# Antibody recognition of an HxlR-family transcriptional regulator

A surface that mixes charged and nonpolar side chains poses a double problem: a partner must cover the hydrocarbon while compensating the polar groups it strips of water. The site considered here, on an HxlR-family transcriptional regulator from Chitinophaga, spreads such a mixture over helices, strands and loops. The binder is an antibody Fv.

Target sequence: MASIKKNSTNNINRETIKSRCPEAYAMDLIGTRWKLSVFYNLKNGPMRFTVLRDRIGNVTDRMLTLHLREMEQDGLVIRTVYPEVPARVEYQLTESAMELQPVWELLRAWGSRHRNRQEGVEVAP

Starting Fv: VH: QVQLVQSGAEVKKPGSSVKVSCKASGGNFDDSYIHWVRQAPGQGLEWIGRILPFSGKTNYNQKFKGRATITADKSTSTAYMELSSLRSEDTAVYYCAREEIYEEYDETYWGQGTLVTVSS VL: QIQLTQSPSSLSASVGDRVTITCSASSSVNYLYWYQQKPGKAPKAWIYYASNLASGVPSRFSGSGSGTDYTLTISSLQPEDFATYYCQQGGGTYVTFGGGTKVEIK

The predicted pose of the binder on its target:
Amino acid sequence: MASIKKNSTNNINRETIKSRCPEAYAMDLIGTRWKLSVFYNLKNGPMRFTVLRDRIGNVTDRMLTLHLREMEQDGLVIRTVYPEVPARVEYQLTESAMELQPVWELLRAWGSRHRNRQEGVEVAP
Amino acid sequence: QVQLVQSGAEVKKPGSSVKVSCKASGGNFDDSYIHWVRQAPGQGLEWIGRILPFSGKTNYNQKFKGRATITADKSTSTAYMELSSLRSEDTAVYYCAREEIYEEYDETYWGQGTLVTVSS
Amino acid sequence: QIQLTQSPSSLSASVGDRVTITCSASSSVNYLYWYQQKPGKAPKAWIYYASNLASGVPSRFSGSGSGTDYTLTISSLQPEDFATYYCQQGGGTYVTFGGGTKVEIK
Repeated sequence: MASIKKNSTNNINRETIKSRCPEAYAMDLIGTRWKLSVFYNLKNGPMRFTVLRDRIGNVTDRMLTLHLREMEQDGLVIRTVYPEVPARVEYQLTESAMELQPVWELLRAWGSRHRNRQEGVEVAP
Repeated sequence: QVQLVQSGAEVKKPGSSVKVSCKASGGNFDDSYIHWVRQAPGQGLEWIGRILPFSGKTNYNQKFKGRATITADKSTSTAYMELSSLRSEDTAVYYCAREEIYEEYDETYWGQGTLVTVSS
Repeated sequence: QIQLTQSPSSLSASVGDRVTITCSASSSVNYLYWYQQKPGKAPKAWIYYASNLASGVPSRFSGSGSGTDYTLTISSLQPEDFATYYCQQGGGTYVTFGGGTKVEIK
């Protein structure tokens, strides 16, 4: 019973992708728009949870927390707790995650051009 | 109240495997880290690894990588730790511990422990 | 990987004594926890985020520190405080425990 859930189709696919190629591994790490939104907002420095939530918008506390903790597990985000009352928690990108900044810029540029083509808006060079 | 109940004591031979269970009640199992920590007789605490049940992703202490496997079953709120290729040095009490992911509930709850004895 | 060194590894003290336990990290840590463990029992959360007392922990306990150097202090030792205390760092992808400090009656 437990082994059946351990080997769910979603888990098997994720493991296969990781074993095959580095770009598939990278997509497994950053391939949700919530993670892209987190990267975009943290690229310029550390941020408190509530500030990050408000800047991303339209996200529940639960979903943002879960994604941040997953990114912590993946080594993309550092969570720092300052011993105040109440405790102040900040999130920041790791040095490894910051290496994605040029990738973000290229992805953003391509995405803007492609969306404009699909919506019939002419993209200026 | 959050409670963690672990499976019973086990006696194993060298070279075999053991799988310890940890059933959680109270709170939201998916919204926590489940850690596995062991303690050999008269020794300190040693972290084995953790899982986030929400995603199924794990982190392992390098010492146990390749021998330890941590899994979770969200439908039964149960985490598992399997340790293979057992040696006498693996004789210890194995604990699960639950770490809440939310800032306002950042407490850690521990199971009662499971004694695993490895002897010929 | 961050190593935690607790000092002393054991100590003997009398009821009423002030006791200080240290935990040094090999590099800066994101946050630090303290646990109390009595023989034959699971560890109990004692201090979280370096200085916050867990529920039910007496006010004679305090925690302090930042970066690499942390302390746990008992202002006036009581009979129920004889136990082993562990520090733990958590965060990132790896968790580490200190070696423990056993507090015994003199």

All structures and effects on binding described here are computed, not measured in a laboratory. The prefixes H: and L: mark the antibody's heavy and light chains, and unprefixed residues belong to the target. Numbering runs sequentially along each chain. Each variant is made from, and compared with, the best design so far, called the parent.

1. The substitution H:glutamate 100 to proline alters a CDR-H3 residue that only grazes Arg69. With proline in place, predicted binding is about the same, and the parent stays. Proline also grazes Arg69, while a few contacts shift elsewhere, suggesting that the carboxylate contributes little.

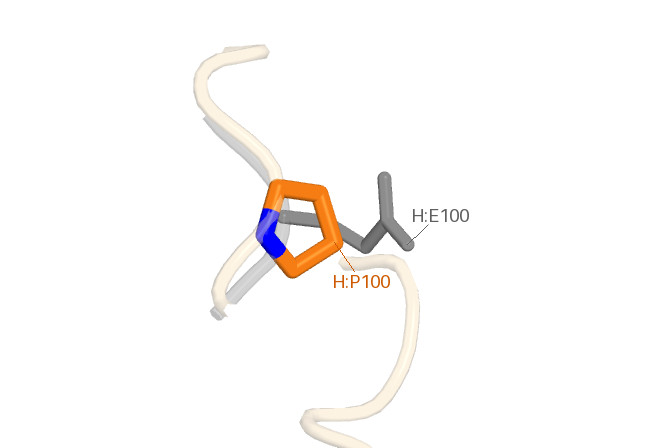
H:glutamate 100 to proline, with the old side chain gray and the new one orange; target residues, blue in close-ups, are too distant to appear here. Each close-up shows one of several predicted models, with close polar atoms joined by dashes; only those that persist from model to model count as bonds in the text.

2. H:asparagine 59 to histidine is paired with L:glycine 92 to histidine. The asparagine, in CDR-H2, rests on Gln73 and hydrogen-bonds to its backbone; the glycine, in CDR-L3, bonds through its own backbone to Glu72. The net prediction is poorer binding, and the pair is dropped. No reliable binding geometry emerges, and neither substitution can be singled out from this variant.

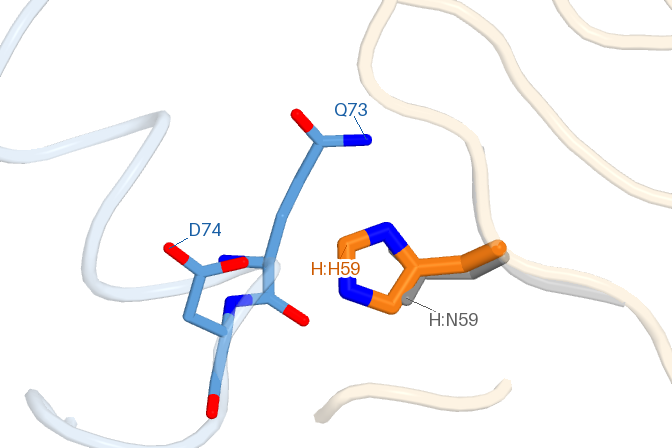
H:asparagine 59 to histidine beside Gln73 and Asp74, with the variant laid onto the parent's pose.

3. L:glycine 92 to arginine changes only the residue whose backbone bonds to Glu72. Computed binding moves downward, so glycine stays. Arginine might seem a natural partner for glutamate, but the complex cannot be placed with confidence. The loop may depend on glycine's small size or backbone freedom.

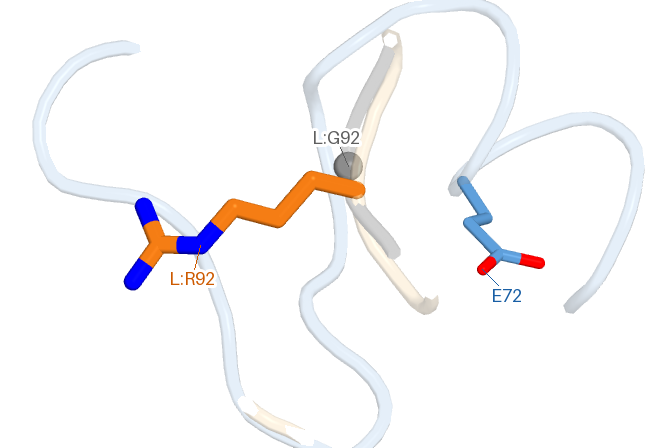
L:glycine 92 to arginine, shown with Glu72.

4. H:asparagine 59 to histidine, on its own, replaces the amide that contacts Gln73. Against the parent, this variant is predicted to be the weaker binder and is set aside. Its pose is uncertain, but a plausible inference is that the larger ring cannot reproduce the amide's fit.

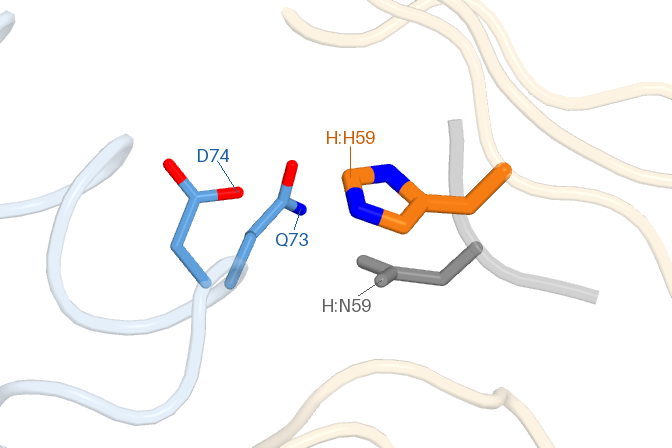
H:asparagine 59 to histidine, shown with Gln73 and Asp74.

5. H:tyrosine 33 to phenylalanine removes a hydroxyl from CDR-H1. The tyrosine lies against Arg69 and Gln73 and hydrogen-bonds to Glu72 and the Arg69 backbone. Modelled with the target, the variant appears to bind more strongly and becomes the parent. The ring keeps its packing without the hydrogen bonds, and L:Tyr31 loses its bond to Arg79. Lost contacts do not explain a gain; perhaps the hydroxyl costs more to desolvate than its bonds repay.

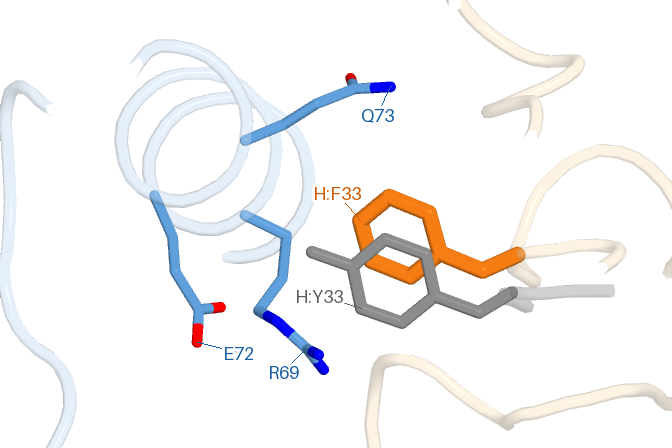
H:tyrosine 33 to phenylalanine among Arg69, Glu72 and Gln73.

6. L:tyrosine 31 to valine accompanies L:threonine 93 to proline. In this parent the CDR-L1 tyrosine bonds to Glu72 and leans on Arg79, while the CDR-L3 threonine skims the stretch from Glu72 to Gly75. Checked computationally, the pair looks like an improvement, and both are carried forward. Valine contacts Arg79 and Val81, proline settles on Gly75, and L:Asn30 gains packing with Ile78 and a hydrogen bond to Thr80. A closer fit to the target's strand may outweigh a new approach of H:Arg50 to the similarly charged Arg69, though each substitution's share is unknown.

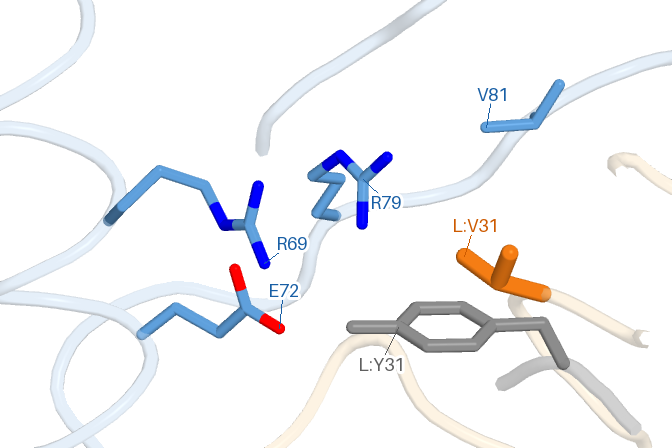
L:tyrosine 31 to valine, shown with Arg69, Glu72, Arg79 and Val81.

7. H:phenylalanine 54 to proline is combined with the reversion L:valine 31 to tyrosine. The CDR-H2 phenylalanine covers Met63, Leu66 and His67; the valine touches Arg79 and Val81. With both in place, predicted binding is far weaker, and neither is kept. Proline merely brushes Arg62 and Leu66, while tyrosine regains the bond to Glu72 and touches Val81 but not Arg79. Uncovering the largely nonpolar helical patch is a likely cost, although the reversion may also contribute.

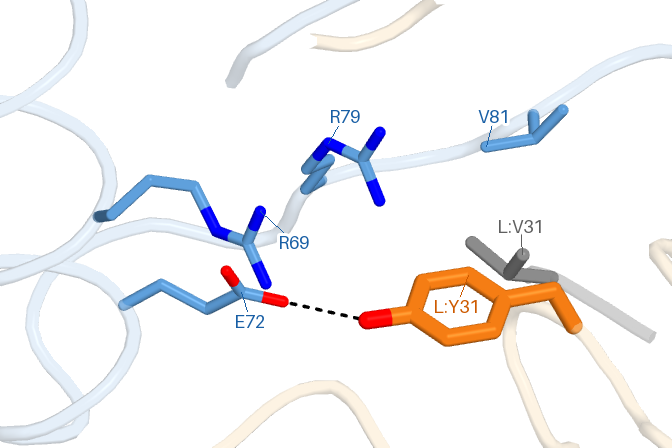
L:valine 31 to tyrosine, shown with Arg69, Glu72, Arg79 and Val81.

8. L:glycine 91 to glutamine adds a side chain where the CDR-L3 backbone hydrogen-bonds to Glu72 and to the backbone of Arg79. The computed verdict is poorer binding, so the parent stands. Glutamine makes no persistent target contact, and L:Asn30 parts from Ile78. Glycine probably permits a loop shape that presents the main chain for bonding.

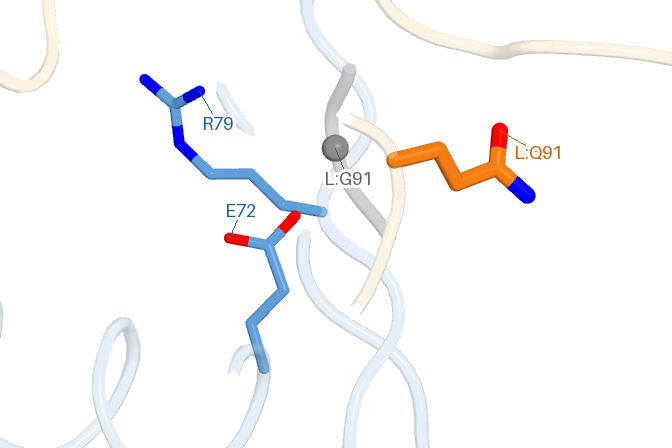
L:glycine 91 to glutamine near Glu72 and Arg79.

9. H:leucine 52 to histidine comes with L:asparagine 30 to aspartate. The CDR-H2 leucine rests on Glu70; the CDR-L1 asparagine lies along Ile78 and Thr80, bonds to Thr80 and pairs backbones with Val81. Predicted binding moves sharply downward, and both are discarded. No dependable pose is available to explain why. A polar ring in place of leucine, a new charge against the strand, or both could be responsible.

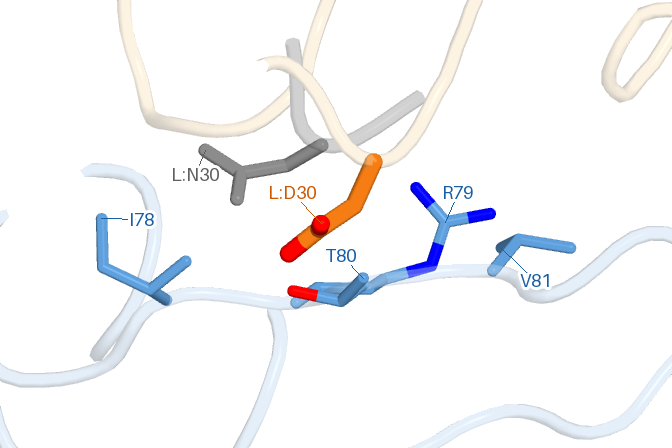
L:asparagine 30 to aspartate beside Ile78, Arg79, Thr80 and Val81, with the variant laid onto the parent's pose.

10. H:phenylalanine 54 to serine exchanges the ring over Met63, Leu66 and His67 for a small polar group. Relative to the parent, this variant is expected to bind more weakly, and phenylalanine remains. Serine scarcely reaches Leu66. Since proline also leaves this patch uncovered, the position appears to need hydrophobic bulk.

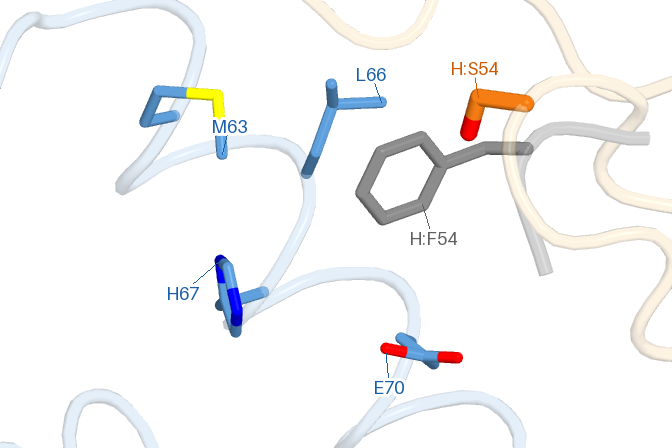
H:phenylalanine 54 to serine, shown with Met63, Leu66, His67 and Glu70.

11. H:proline 53 to isoleucine changes a CDR-H2 residue with no lasting target contact. Modelled in the complex, the variant seems a far stronger binder and becomes the parent. Isoleucine makes no lasting contact either. In CDR-H3, however, H:Glu104 gains a salt bridge to Arg48 and packing with Phe49, while H:Glu103 nears the like-charged Asp61 and H:Ile101 leaves Thr65. The effect is presumably indirect: releasing proline's backbone constraint may let the loops settle differently.

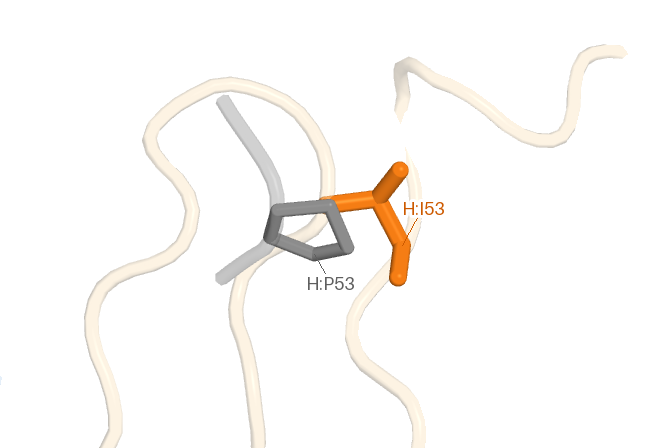
H:proline 53 to isoleucine, with no target residue near enough to be drawn.

12. H:aspartate 31 to isoleucine is joined by L:tyrosine 49 to asparagine. The CDR-H1 aspartate touches Arg62 and Leu66 and forms a salt bridge with the arginine; the CDR-L2 tyrosine spans Val81, Pro83 and Ala87. In the computation this looks like a large step down, and the parent is retained. Isoleucine keeps the packing without the salt bridge, asparagine reaches only Val81, and H:Glu104 loses Arg48 and Phe49. Lost charge pairing and lost aromatic coverage may both matter.

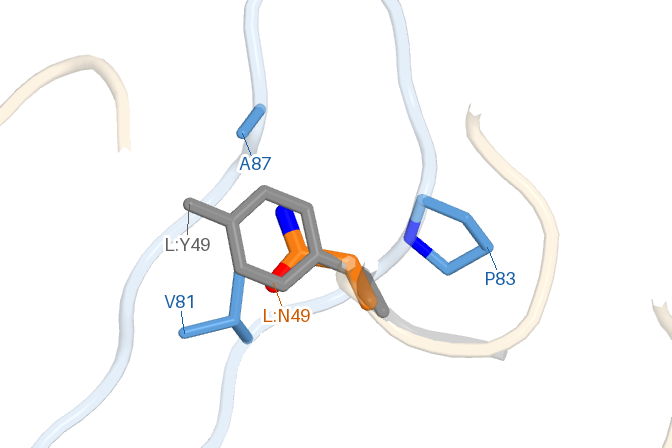
L:tyrosine 49 to asparagine, shown with Val81, Pro83 and Ala87.

13. L:glycine 92 to tyrosine places a ring at a position that now only brushes Glu72. With tyrosine in place, modelled binding is weaker, and glycine is kept. The ring meets Gln73, Asp74 and Gly75, but H:Arg50 loses Gln73 and L:Asn30 loses Ile78. As with arginine, and possibly histidine, a large side chain here seems to disturb the surrounding fit.

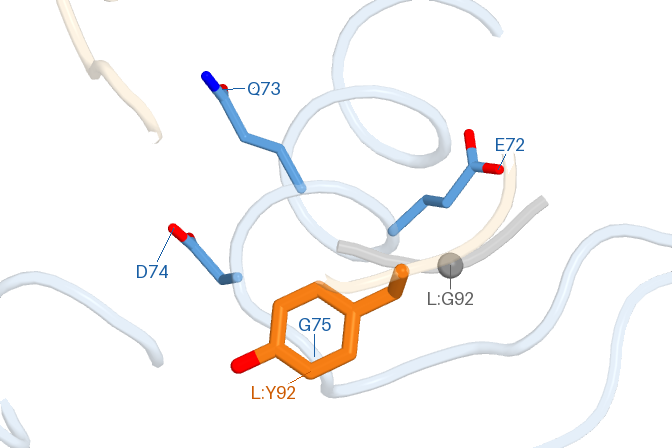
L:glycine 92 to tyrosine alongside Glu72, Gln73, Asp74 and Gly75.

14. H:phenylalanine 33 to methionine replaces the ring against Arg69 and Gln73 with a flexible chain. The predicted result is much poorer binding, so phenylalanine stays. Methionine holds only Arg69; H:Asp31 loses Leu66 and H:Phe54 loses His67, although CDR-H3 gains contacts. Taken with the tyrosine comparison, this suggests a preference for a flat, rigid ring without a hydroxyl.

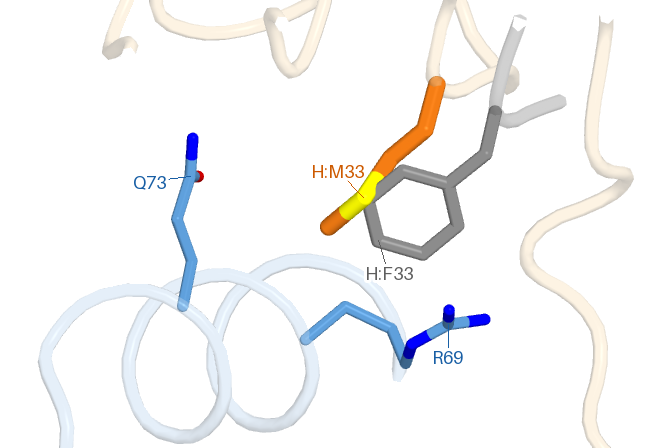
H:phenylalanine 33 to methionine, shown with Arg69 and Gln73.

The best design overall is variant 11, predicted to bind far better than the start and modelled with a confident interface. It carries H:tyrosine 33 to phenylalanine, H:proline 53 to isoleucine, L:tyrosine 31 to valine and L:threonine 93 to proline.

Final Fv: VH: QVQLVQSGAEVKKPGSSVKVSCKASGGNFDDSFIHWVRQAPGQGLEWIGRILIFSGKTNYNQKFKGRATITADKSTSTAYMELSSLRSEDTAVYYCAREEIYEEYDETYWGQGTLVTVSS VL: QIQLTQSPSSLSASVGDRVTITCSASSSVNVLYWYQQKPGKAPKAWIYYASNLASGVPSRFSGSGSGTDYTLTISSLQPEDFATYYCQQGGGPYVTFGGGTKVEIK

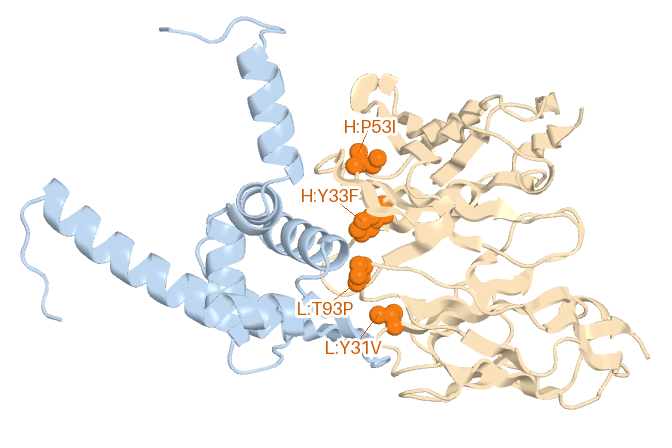
The final complex, with the target pale blue, the binder pale orange and side chains that differ from the start as orange spheres.

On the target's helical surface, the predictions favor nonpolar aromatic rings: H:Phe33 against Arg69 and Gln73, and H:Phe54 over Met63, Leu66 and His67. They also prefer the amide of H:Asn59 to histidine beside Gln73, and H:Ile53 to proline despite its lack of direct contact. Complementary charges surround the rings, although none is tested alone: H:Asp31 pairs with Arg62, H:Lys57 with Glu70 and Asp74, H:Glu99 with Arg69, H:Glu104 with Arg48, and H:Asp106 with Arg79.

Along the strand and adjoining loops, the favored arrangement combines compact L:Val31 and L:Pro93 with the neutral amide of L:Asn30 and the ring of L:Tyr49, all judged only through paired substitutions. The predictions disfavor large side chains in place of L:Gly91 or L:Gly92, even when they add contacts, and small or flexible replacements for the rings of H:Phe33 and H:Phe54.